# Mutating an antibody Fv against ribosomal protein uL29

The surface covered by the binder was mostly helical, taking in the target's N-terminal segment, the short loop between its first helices, and part of a later helix. The target was large ribosomal subunit protein uL29 from Cyanobacteriota.

Target sequence: MPMPKIADARALSDEELSQEIYAVKKELFELRLQQATRQLNQPHLIRLRKHKLAQLLTVESERKRGKSLSSTQTQKEE

Starting Fv: VH: QVQLVQSGAEVKKPGASVKVSCKAFGYIEPDYFMHWVRQAPGQGLEWVGWIYGSNGKTNYAQKFQGRVTMTRDTSISTAYMELSRLRSDDTAVYYCARSPFGSLGEGIWGQGTMVTVSS VL: DIQMTQSPSSVSASVGDRVTIACRASESVDDRLNWYQQRPGKAPQLLIYAADELASGVPSRFSGSGSGTDFTLTINSLQPEDFATYYCQQGYGKSRTFGGGTKLEIK

Folding the sequences together gives this model.
């Protein structure tokens, strides 16, 4: 499973970003429930989804400040 | 690998409705946008809208608001686009296209469905 | 809606040439600009997203640049399979809109 890049999140519209944040939060809840009930077969998924969510929330925060952070510099930031 | 297969060509009279299906095959991720895009013969691409697979939320281009309905049936991995009150300028190839989870840069398109509205 | 203007509307070039296609938005779309390739009789395919990110499986001879309102698709060392129509698409607004397309003819 490829690691999400922040540029991938920046390609989303505001509506799409909101939907992805919701979807990842829902998946994290489900994974945590599986972990708590000892049903989680792939325990690394929680960390990967947290990373994806952090990137999505970073982009959301940037847009709430009224602009994408350093839009001309984004290809060099990781 | 995901593949999108659309329903066959349709010929409709003005005023009728058409419902195009788009079935996903292969490994299916639960959270995805299914976009619909059309192209009149010899013309450019026009975005119609999207439906989000897991919850059925929709977003339509204003031009189609009130005439388009997008739905899905997750049990058979199929999305639908219905366009009502057809007119001759709705004649176009209608494509579905998917934004895959975890790799936002991949675009997977159906083969297209020709809808002809004859006056 | 945000209007997208592509130029030129068509271009003829030879195999091996470098081709540049421009796309201008009526208002800033930040970096939320995609490029699609459509070969005759085929569905469009994503080439570039987020202004400059190559989609999976796209050859490195394709590149994108720009931000805000002005964007460029560049094809280095044109190949016979690159004969197609190219569309930009903004993904900033609530609605997505496409440019009018640029038809690339290869001699």
């Amino acid at each position: 499973m490829p690691m999400p890049k922040i540029a991938d999140a920046r390609a989303l519209s505001d509506e799409e970003l909101s939907q992805e944040i919701y979807a990842v939060k829902k998946e994290l809840f489900e994974l945590r429930l599986q972990q708590a009930t000892r049903q989680l077969n792939q325990p690394h998924l929680i960390r990967l989804r947290k990373h994806k969510l952090a990137q999505l929330l970073t982009v959301e925060s940037e847009r709430k400040r009224g602009k994408s952070l350093s839009s001309t510099q984004t290809q060099k930031e990781e | 690998q995901v593949q999108l297969v659309q329903s066959g060509a349709e010929v409709k009279k003005p005023g009728a409705s058409v419902k195009v299906s788009c079935k996903a095959f292969g490994y299916i991720e639960p959270d995805y946008f299914m976009h619909w895009v059309r192209q009149a013969p010899g013309q450019g691409l026009e975005w119609v809208g999207w439906i989000y697979g897991s919850n059925g939320k929709t977003n339509y281009a204003q031009k189609f608001q009130g005439r388009v309905t997008m739905t899905r049936d997750t049990s058979i991995s199929t999305a639908y686009m219905e366009l009502s009150r057809l007119r001759s300028d709705d004649t176009a190839v209608y494509y579905c296209a998917r934004s895959p989870f975890g790799s936002l840069g991949e675009g997977i398109w159906g083969q297209g469905t020709m809808v002809t509205v004859s006056s | 809606d945000i209007q997208m203007t592509q130029s030129p509307s068509s271009v003829s070039a030879s195999v091996g040439d470098r081709v540049t296609i421009a796309c201008r938005a009526s208002e800033s779309v930040d970096d939320r600009l995609n490029w699609y390739q459509q070969r005759p009789g085929k569905a469009p395919q994503l080439l570039i997203y987020a202004a400059d990110e190559l989609a999976s499986g796209v050859p490195s001879r394709f590149s994108g640049s720009g931000s805000g309102t002005d964007f460029t698709l560049t094809i280095n060392s044109l190949q016979p399979e690159d004969f197609a129509t190219y569309y930009c698409q903004q993904g900033y607004g609530k609605s997505r809109t496409f440019g009018g397309g640029t038809k690339l003819e290869i001699k």

All structures were computational predictions, and each outcome was calculated from the modelled interface rather than measured. Binder residues are labelled heavy or light and numbered sequentially along each chain, not by an antibody scheme. Each round made one mutation in the parent, the best design up to that point, and was compared with it.

1. Heavy D31T, in CDR-H1, was predicted to boost binding. The starting Fv could not be placed reliably on the target, so the aspartate's contacts were unknown. The threonine packed against target A23 and hydrogen-bonded to target K52, suggesting that a small neutral side chain with both a methyl and a hydroxyl suited this spot. The mutant became the parent.

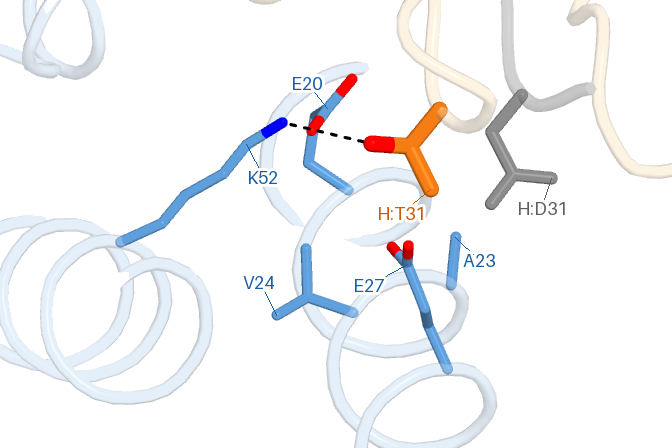
Heavy D31T near target E20, A23, V24, E27 and K52, with the old side chain gray, the new one orange and target residues blue. Throughout, dashed lines are the polar contacts of just the one model drawn; the text counts only contacts that most of the models share.

2. Heavy S54F, in CDR-H2, left predicted binding about the same. The serine had only grazed target A23, whereas the phenylalanine lay against target A23, K26 and E27, and heavy N55 gained a hydrogen bond to target Q19. The added contact brought no evident benefit, and the parent was retained.

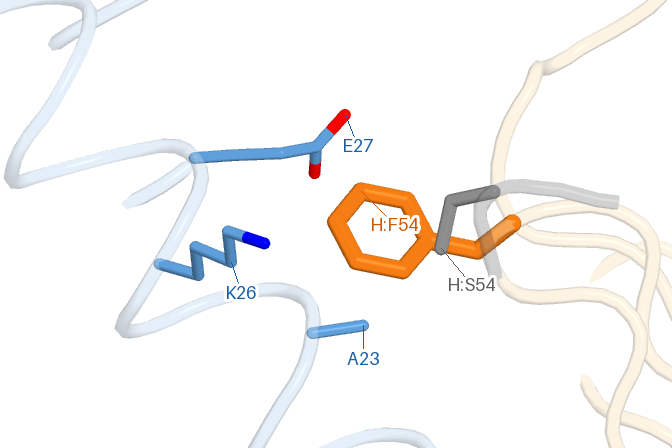
Heavy S54F beside target A23, K26 and E27.

3. With heavy W50N, in CDR-H2, predicted binding was far weaker. The tryptophan had both packed against target E16 and hydrogen-bonded to it, and without it no reliable binding mode emerged. Asparagine can also donate a hydrogen bond, but probably lacked the indole's reach and broad surface.

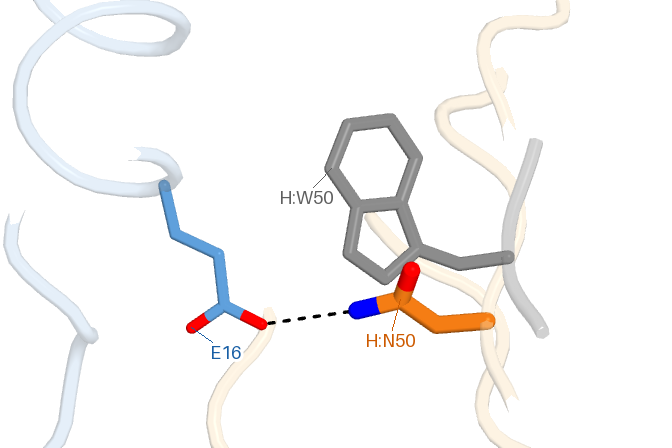
Heavy W50N with target E16.

4. Light R32W, in CDR-L1, was predicted to diminish binding sharply. The arginine had formed a salt bridge with target D14 and rested against target R63, despite their shared positive charge. The mutant could not be positioned with confidence. The salt bridge may have been worth more than any relief from repulsion.

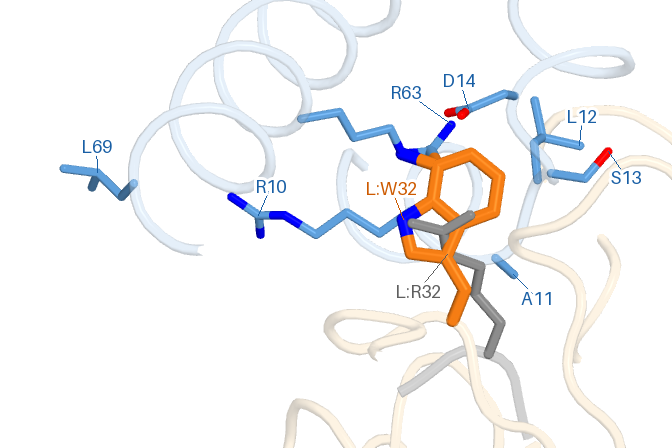
Light R32W among target residues including R10, D14, R63 and L69.

5. Heavy G107H, in CDR-H3, made predicted binding much weaker. The glycine had no consistent contact with the target, and the mutant's placement was uncertain, so contacts did not explain the loss. The loop may have needed glycine's small size or backbone freedom.

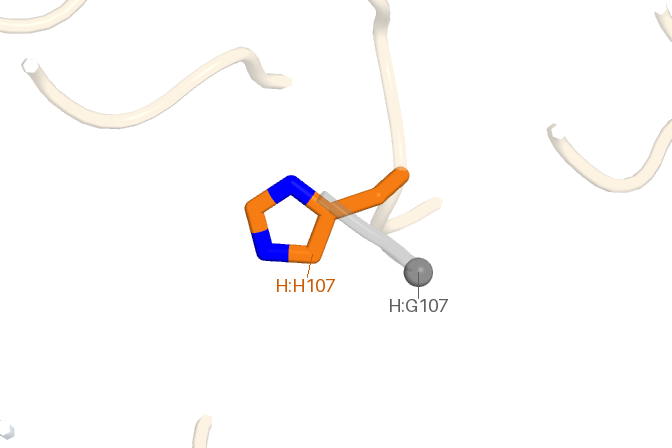
Heavy G107H, with no target residue near enough to draw.

6. Predicted binding was weaker after heavy E29M, in CDR-H1. The glutamate had made salt bridges with target R49 and K52, while the methionine merely brushed the arginine. Heavy Y52 also lost its packing against target E20. In this parent, a neutral side chain apparently could not replace the charge pairing, and the glutamate stayed.

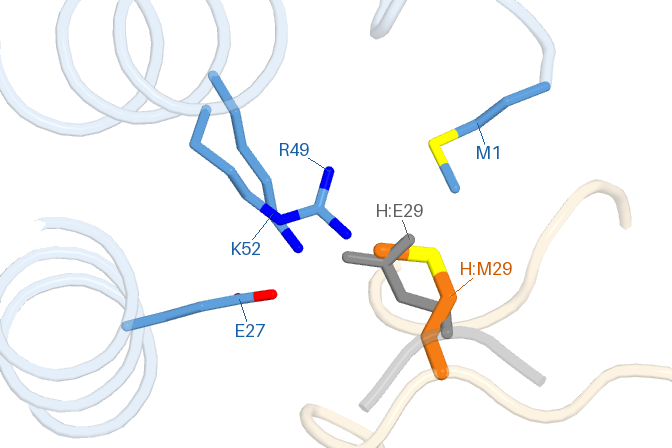
Heavy E29M near target M1, E27, R49 and K52.

7. The framework mutation light Y49I gave stronger predicted binding. Isoleucine kept the packing against target A7 and D8 but gave up the tyrosine's hydrogen bond to the latter. Elsewhere, backbone hydrogen bonds formed from heavy P100 to target K52 and from light L54 to target K5, and light A50 met target R10. The shorter hydrophobic side chain may have let its neighbours settle closer. It was carried forward.

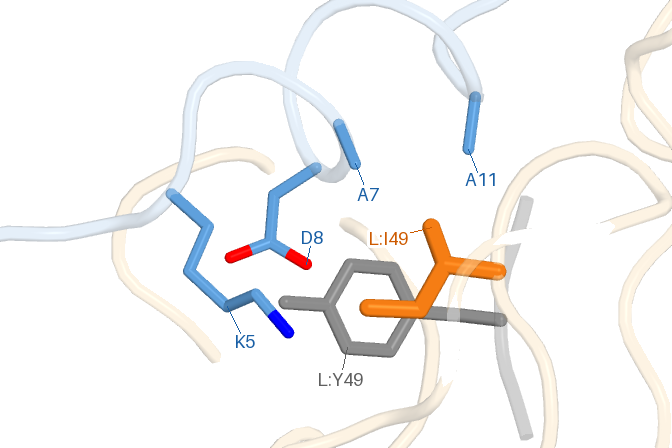
Light Y49I alongside target K5, A7, D8 and A11.

8. Light R32G left predicted binding far weaker than the new parent's. Removing the side chain took away the salt bridge to target D14 and the packing against target R63, and the complex no longer had a dependable geometry. Since glycine fared badly as well, bulk alone seemed unlikely to explain the tryptophan result in round 4.

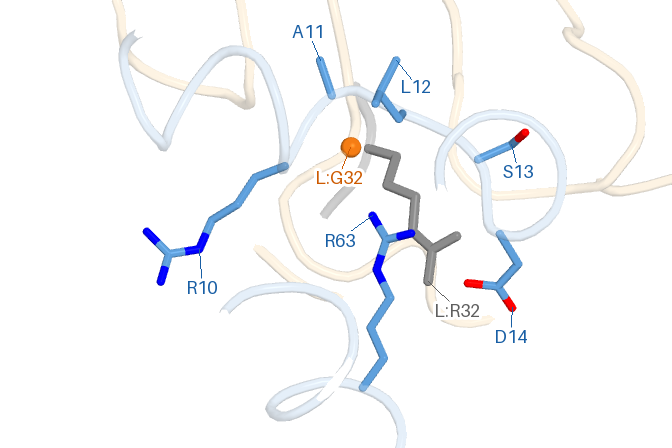
Light R32G with target R10 through D14 and R63.

9. Heavy L104A, in CDR-H3, was predicted to boost binding. Neither side chain touched the target consistently, but the binder shifted. Heavy F33 gained packing against target L12, light I49 reached target R10, and light N34 hydrogen-bonded to the backbone of target A11. A close approach of like charges between heavy E106 and target D8 disappeared, as did the heavy P100 hydrogen bond and light A50 contact from round 7. The benefit was presumably indirect, arising from the new seating. This design became the parent.

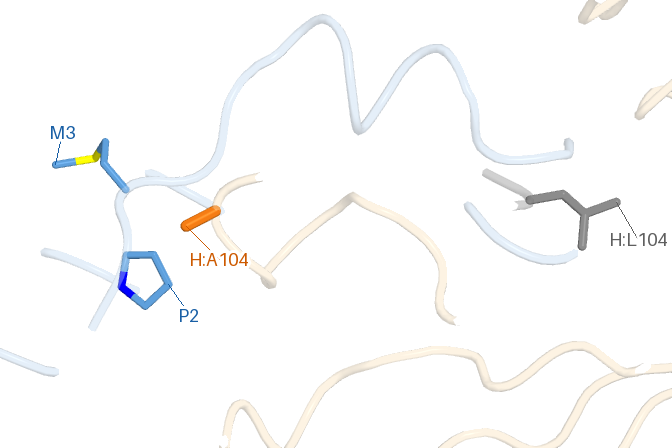
Heavy L104A near target P2 and M3, with the old binder laid onto the new pose.

10. Predicted binding was much weaker with light R96W, in CDR-L3. The arginine had hydrogen-bonded to the backbone of target A11, packed against target S13 and formed a salt bridge with target E16. Tryptophan only skimmed that glutamate, and the binder moved. Heavy H35 replaced heavy W50 as a hydrogen-bond partner of target E16, and light N34 lost its bond to target A11. A bulky neutral ring seemed a poor match for this polar site.

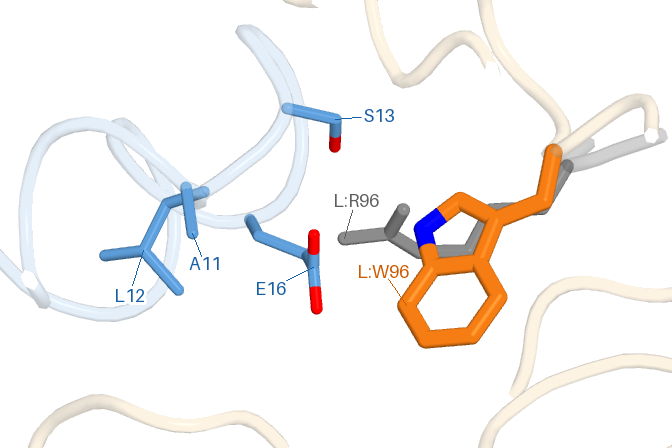
Light R96W beside target A11, L12, S13 and E16.

11. Light R96Y was also predicted to diminish binding greatly. Tyrosine packed against target S13 and E16 but supplied neither the salt bridge nor the backbone hydrogen bond, and target E16 again traded its bond with heavy W50 for one with heavy H35. Together, the two aromatics suggested that the site depended on arginine's charge and hydrogen-bond donors.

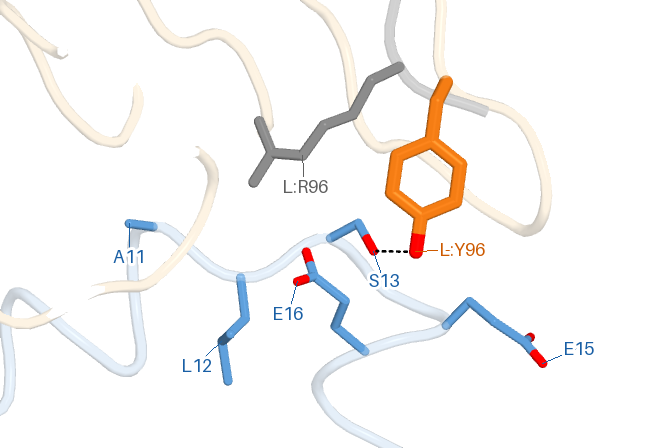
Light R96Y with target A11, L12, S13, E15 and E16.

12. Light R32G, repeated on the current parent, again gave far weaker predicted binding. Here the arginine had sat near the positive charges of both target R63 and K67, while still pairing with target D14 and packing on target R63. The glycine variant had no trustworthy placement, so even in these basic surroundings the arginine appeared to be a net asset.

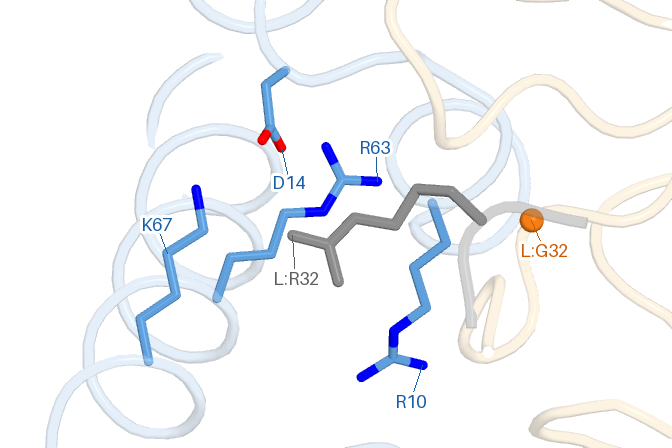
Light R32G near target R10, D14, R63 and K67.

13. When light R32W was retried, predicted binding was much weaker. The same arginine contacts were given up, and the model settled on no convincing complex. Across different parents, neither a large ring nor the absence of a side chain had been tolerated, which pointed to the salt bridge with target D14.

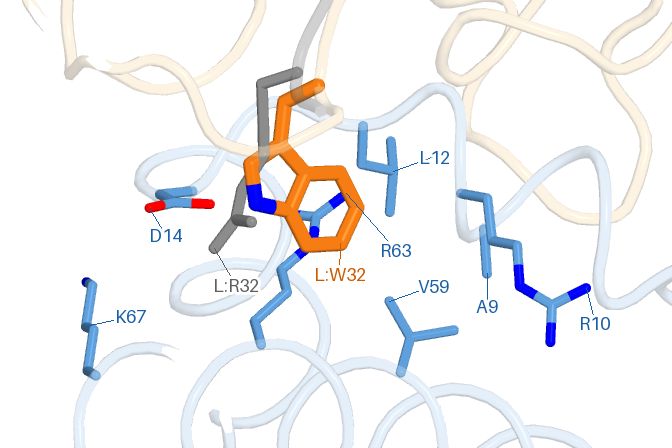
Light R32W laid onto the earlier design's pose, with target residues including R10, D14, R63 and K67.

14. Heavy E29L made little difference to predicted binding. In this parent the glutamate had only glancing contact with target M1, R49 and K52, and the leucine packed against target M1. Unlike in round 6, there were no salt bridges to lose, which may explain why removing the charge was now tolerated. The mutation was not kept.

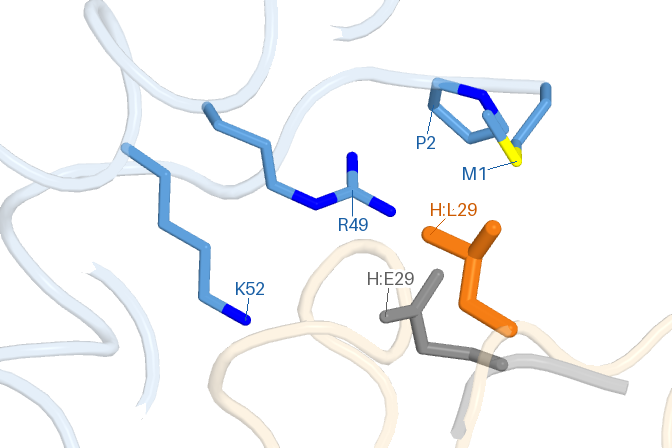
Heavy E29L beside target M1, P2, R49 and K52.

15. Predicted binding held roughly level with light N34W, in CDR-L1. The asparagine had hydrogen-bonded to the backbone of target A11. Tryptophan bonded to the backbones of target R10 and A11 and packed against target A11 and L12, while light R32 added packing on target D14. The contacts did not explain the lack of gain, and the parent stood.

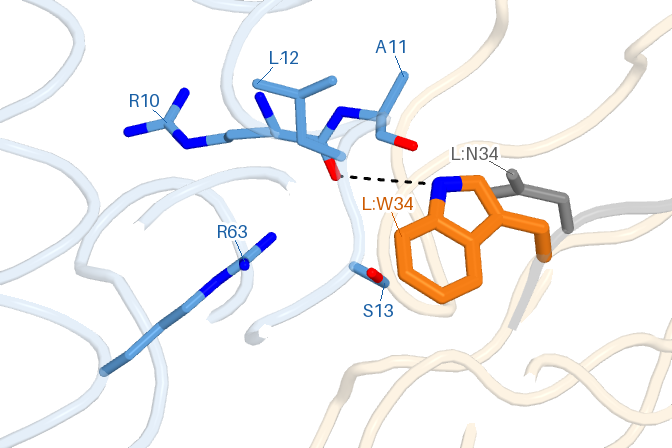
Light N34W with target R10 through S13 and R63.

16. Light I49N was predicted to diminish binding severely. The isoleucine had lain against target A7, R10 and A11, whereas the asparagine variant could not be placed reliably. A polar amide probably suited this alanine-rich patch less well than the nonpolar surfaces of isoleucine or the original tyrosine.

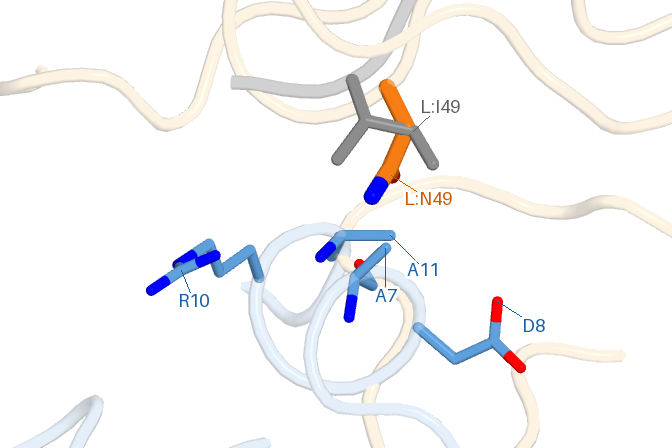
Light I49N laid onto the earlier design's pose, near target A7, D8, R10 and A11.

17. Heavy Y52V, in CDR-H2, resulted in weaker predicted binding. The tyrosine had spanned target Q19, E20 and A23 and hydrogen-bonded to the glutamate. Valine made no lasting contact, probably because it was too short to reach the helix, and the parent was kept.

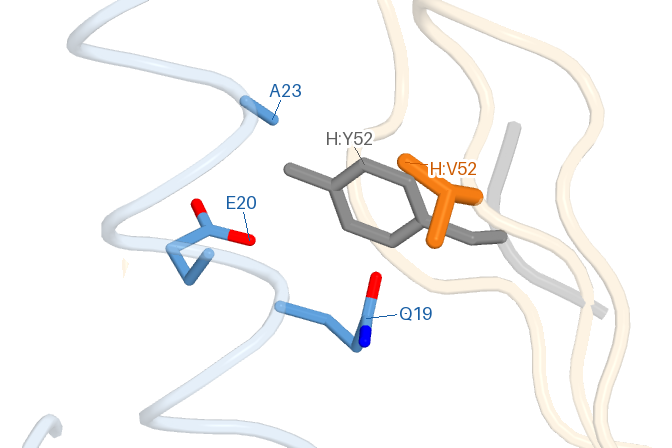
Heavy Y52V alongside target Q19, E20 and A23.

The best design was the parent from round 9, carrying heavy D31T, heavy L104A and light Y49I. Its predicted binding was far stronger than that of the starting Fv, although confidence in the modelled interface was only moderate.

Final Fv: VH: QVQLVQSGAEVKKPGASVKVSCKAFGYIEPTYFMHWVRQAPGQGLEWVGWIYGSNGKTNYAQKFQGRVTMTRDTSISTAYMELSRLRSDDTAVYYCARSPFGSAGEGIWGQGTMVTVSS VL: DIQMTQSPSSVSASVGDRVTIACRASESVDDRLNWYQQRPGKAPQLLIIAADELASGVPSRFSGSGSGTDFTLTINSLQPEDFATYYCQQGYGKSRTFGGGTKLEIK

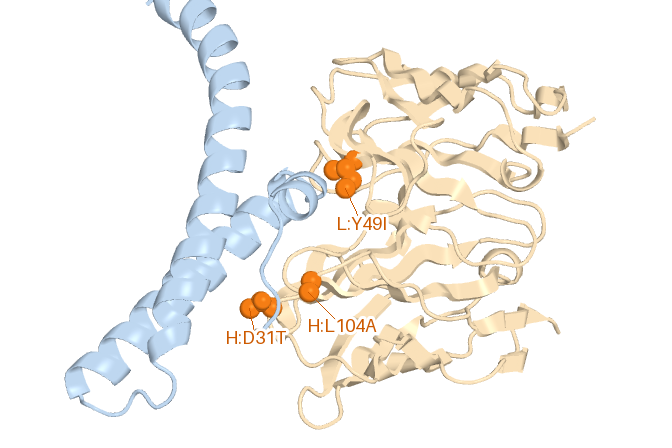
The whole final complex, with the target pale blue, the binder pale orange and side chains that differ from the start as orange spheres.

Against this target, the predictions favored arginines at light 32 and light 96, paired with the acidic target D14 and E16 respectively. They also favored large, hydrogen-bonding aromatics along the same helix: heavy W50 at target E16 and heavy Y52 at target E20. Heavy F33 and F101 supplied broad packing, and light E53 paired with target R10, though none of these three was tested by mutation.

Around that core, the models preferred a small neutral hydrogen-bonding residue at heavy 31, near target K52, and a compact hydrophobic one at light 49, over target A7 and A11. Alanine at heavy 104 and glycine at heavy 107 were favored despite making no steady contact. The predictions argued against replacing either arginine, shrinking heavy W50 or Y52, putting an amide at light 49, or neutralizing heavy E29 where it formed salt bridges. Extra packing from larger residues at heavy 54 or light 34 was not enough to make predicted binding stronger.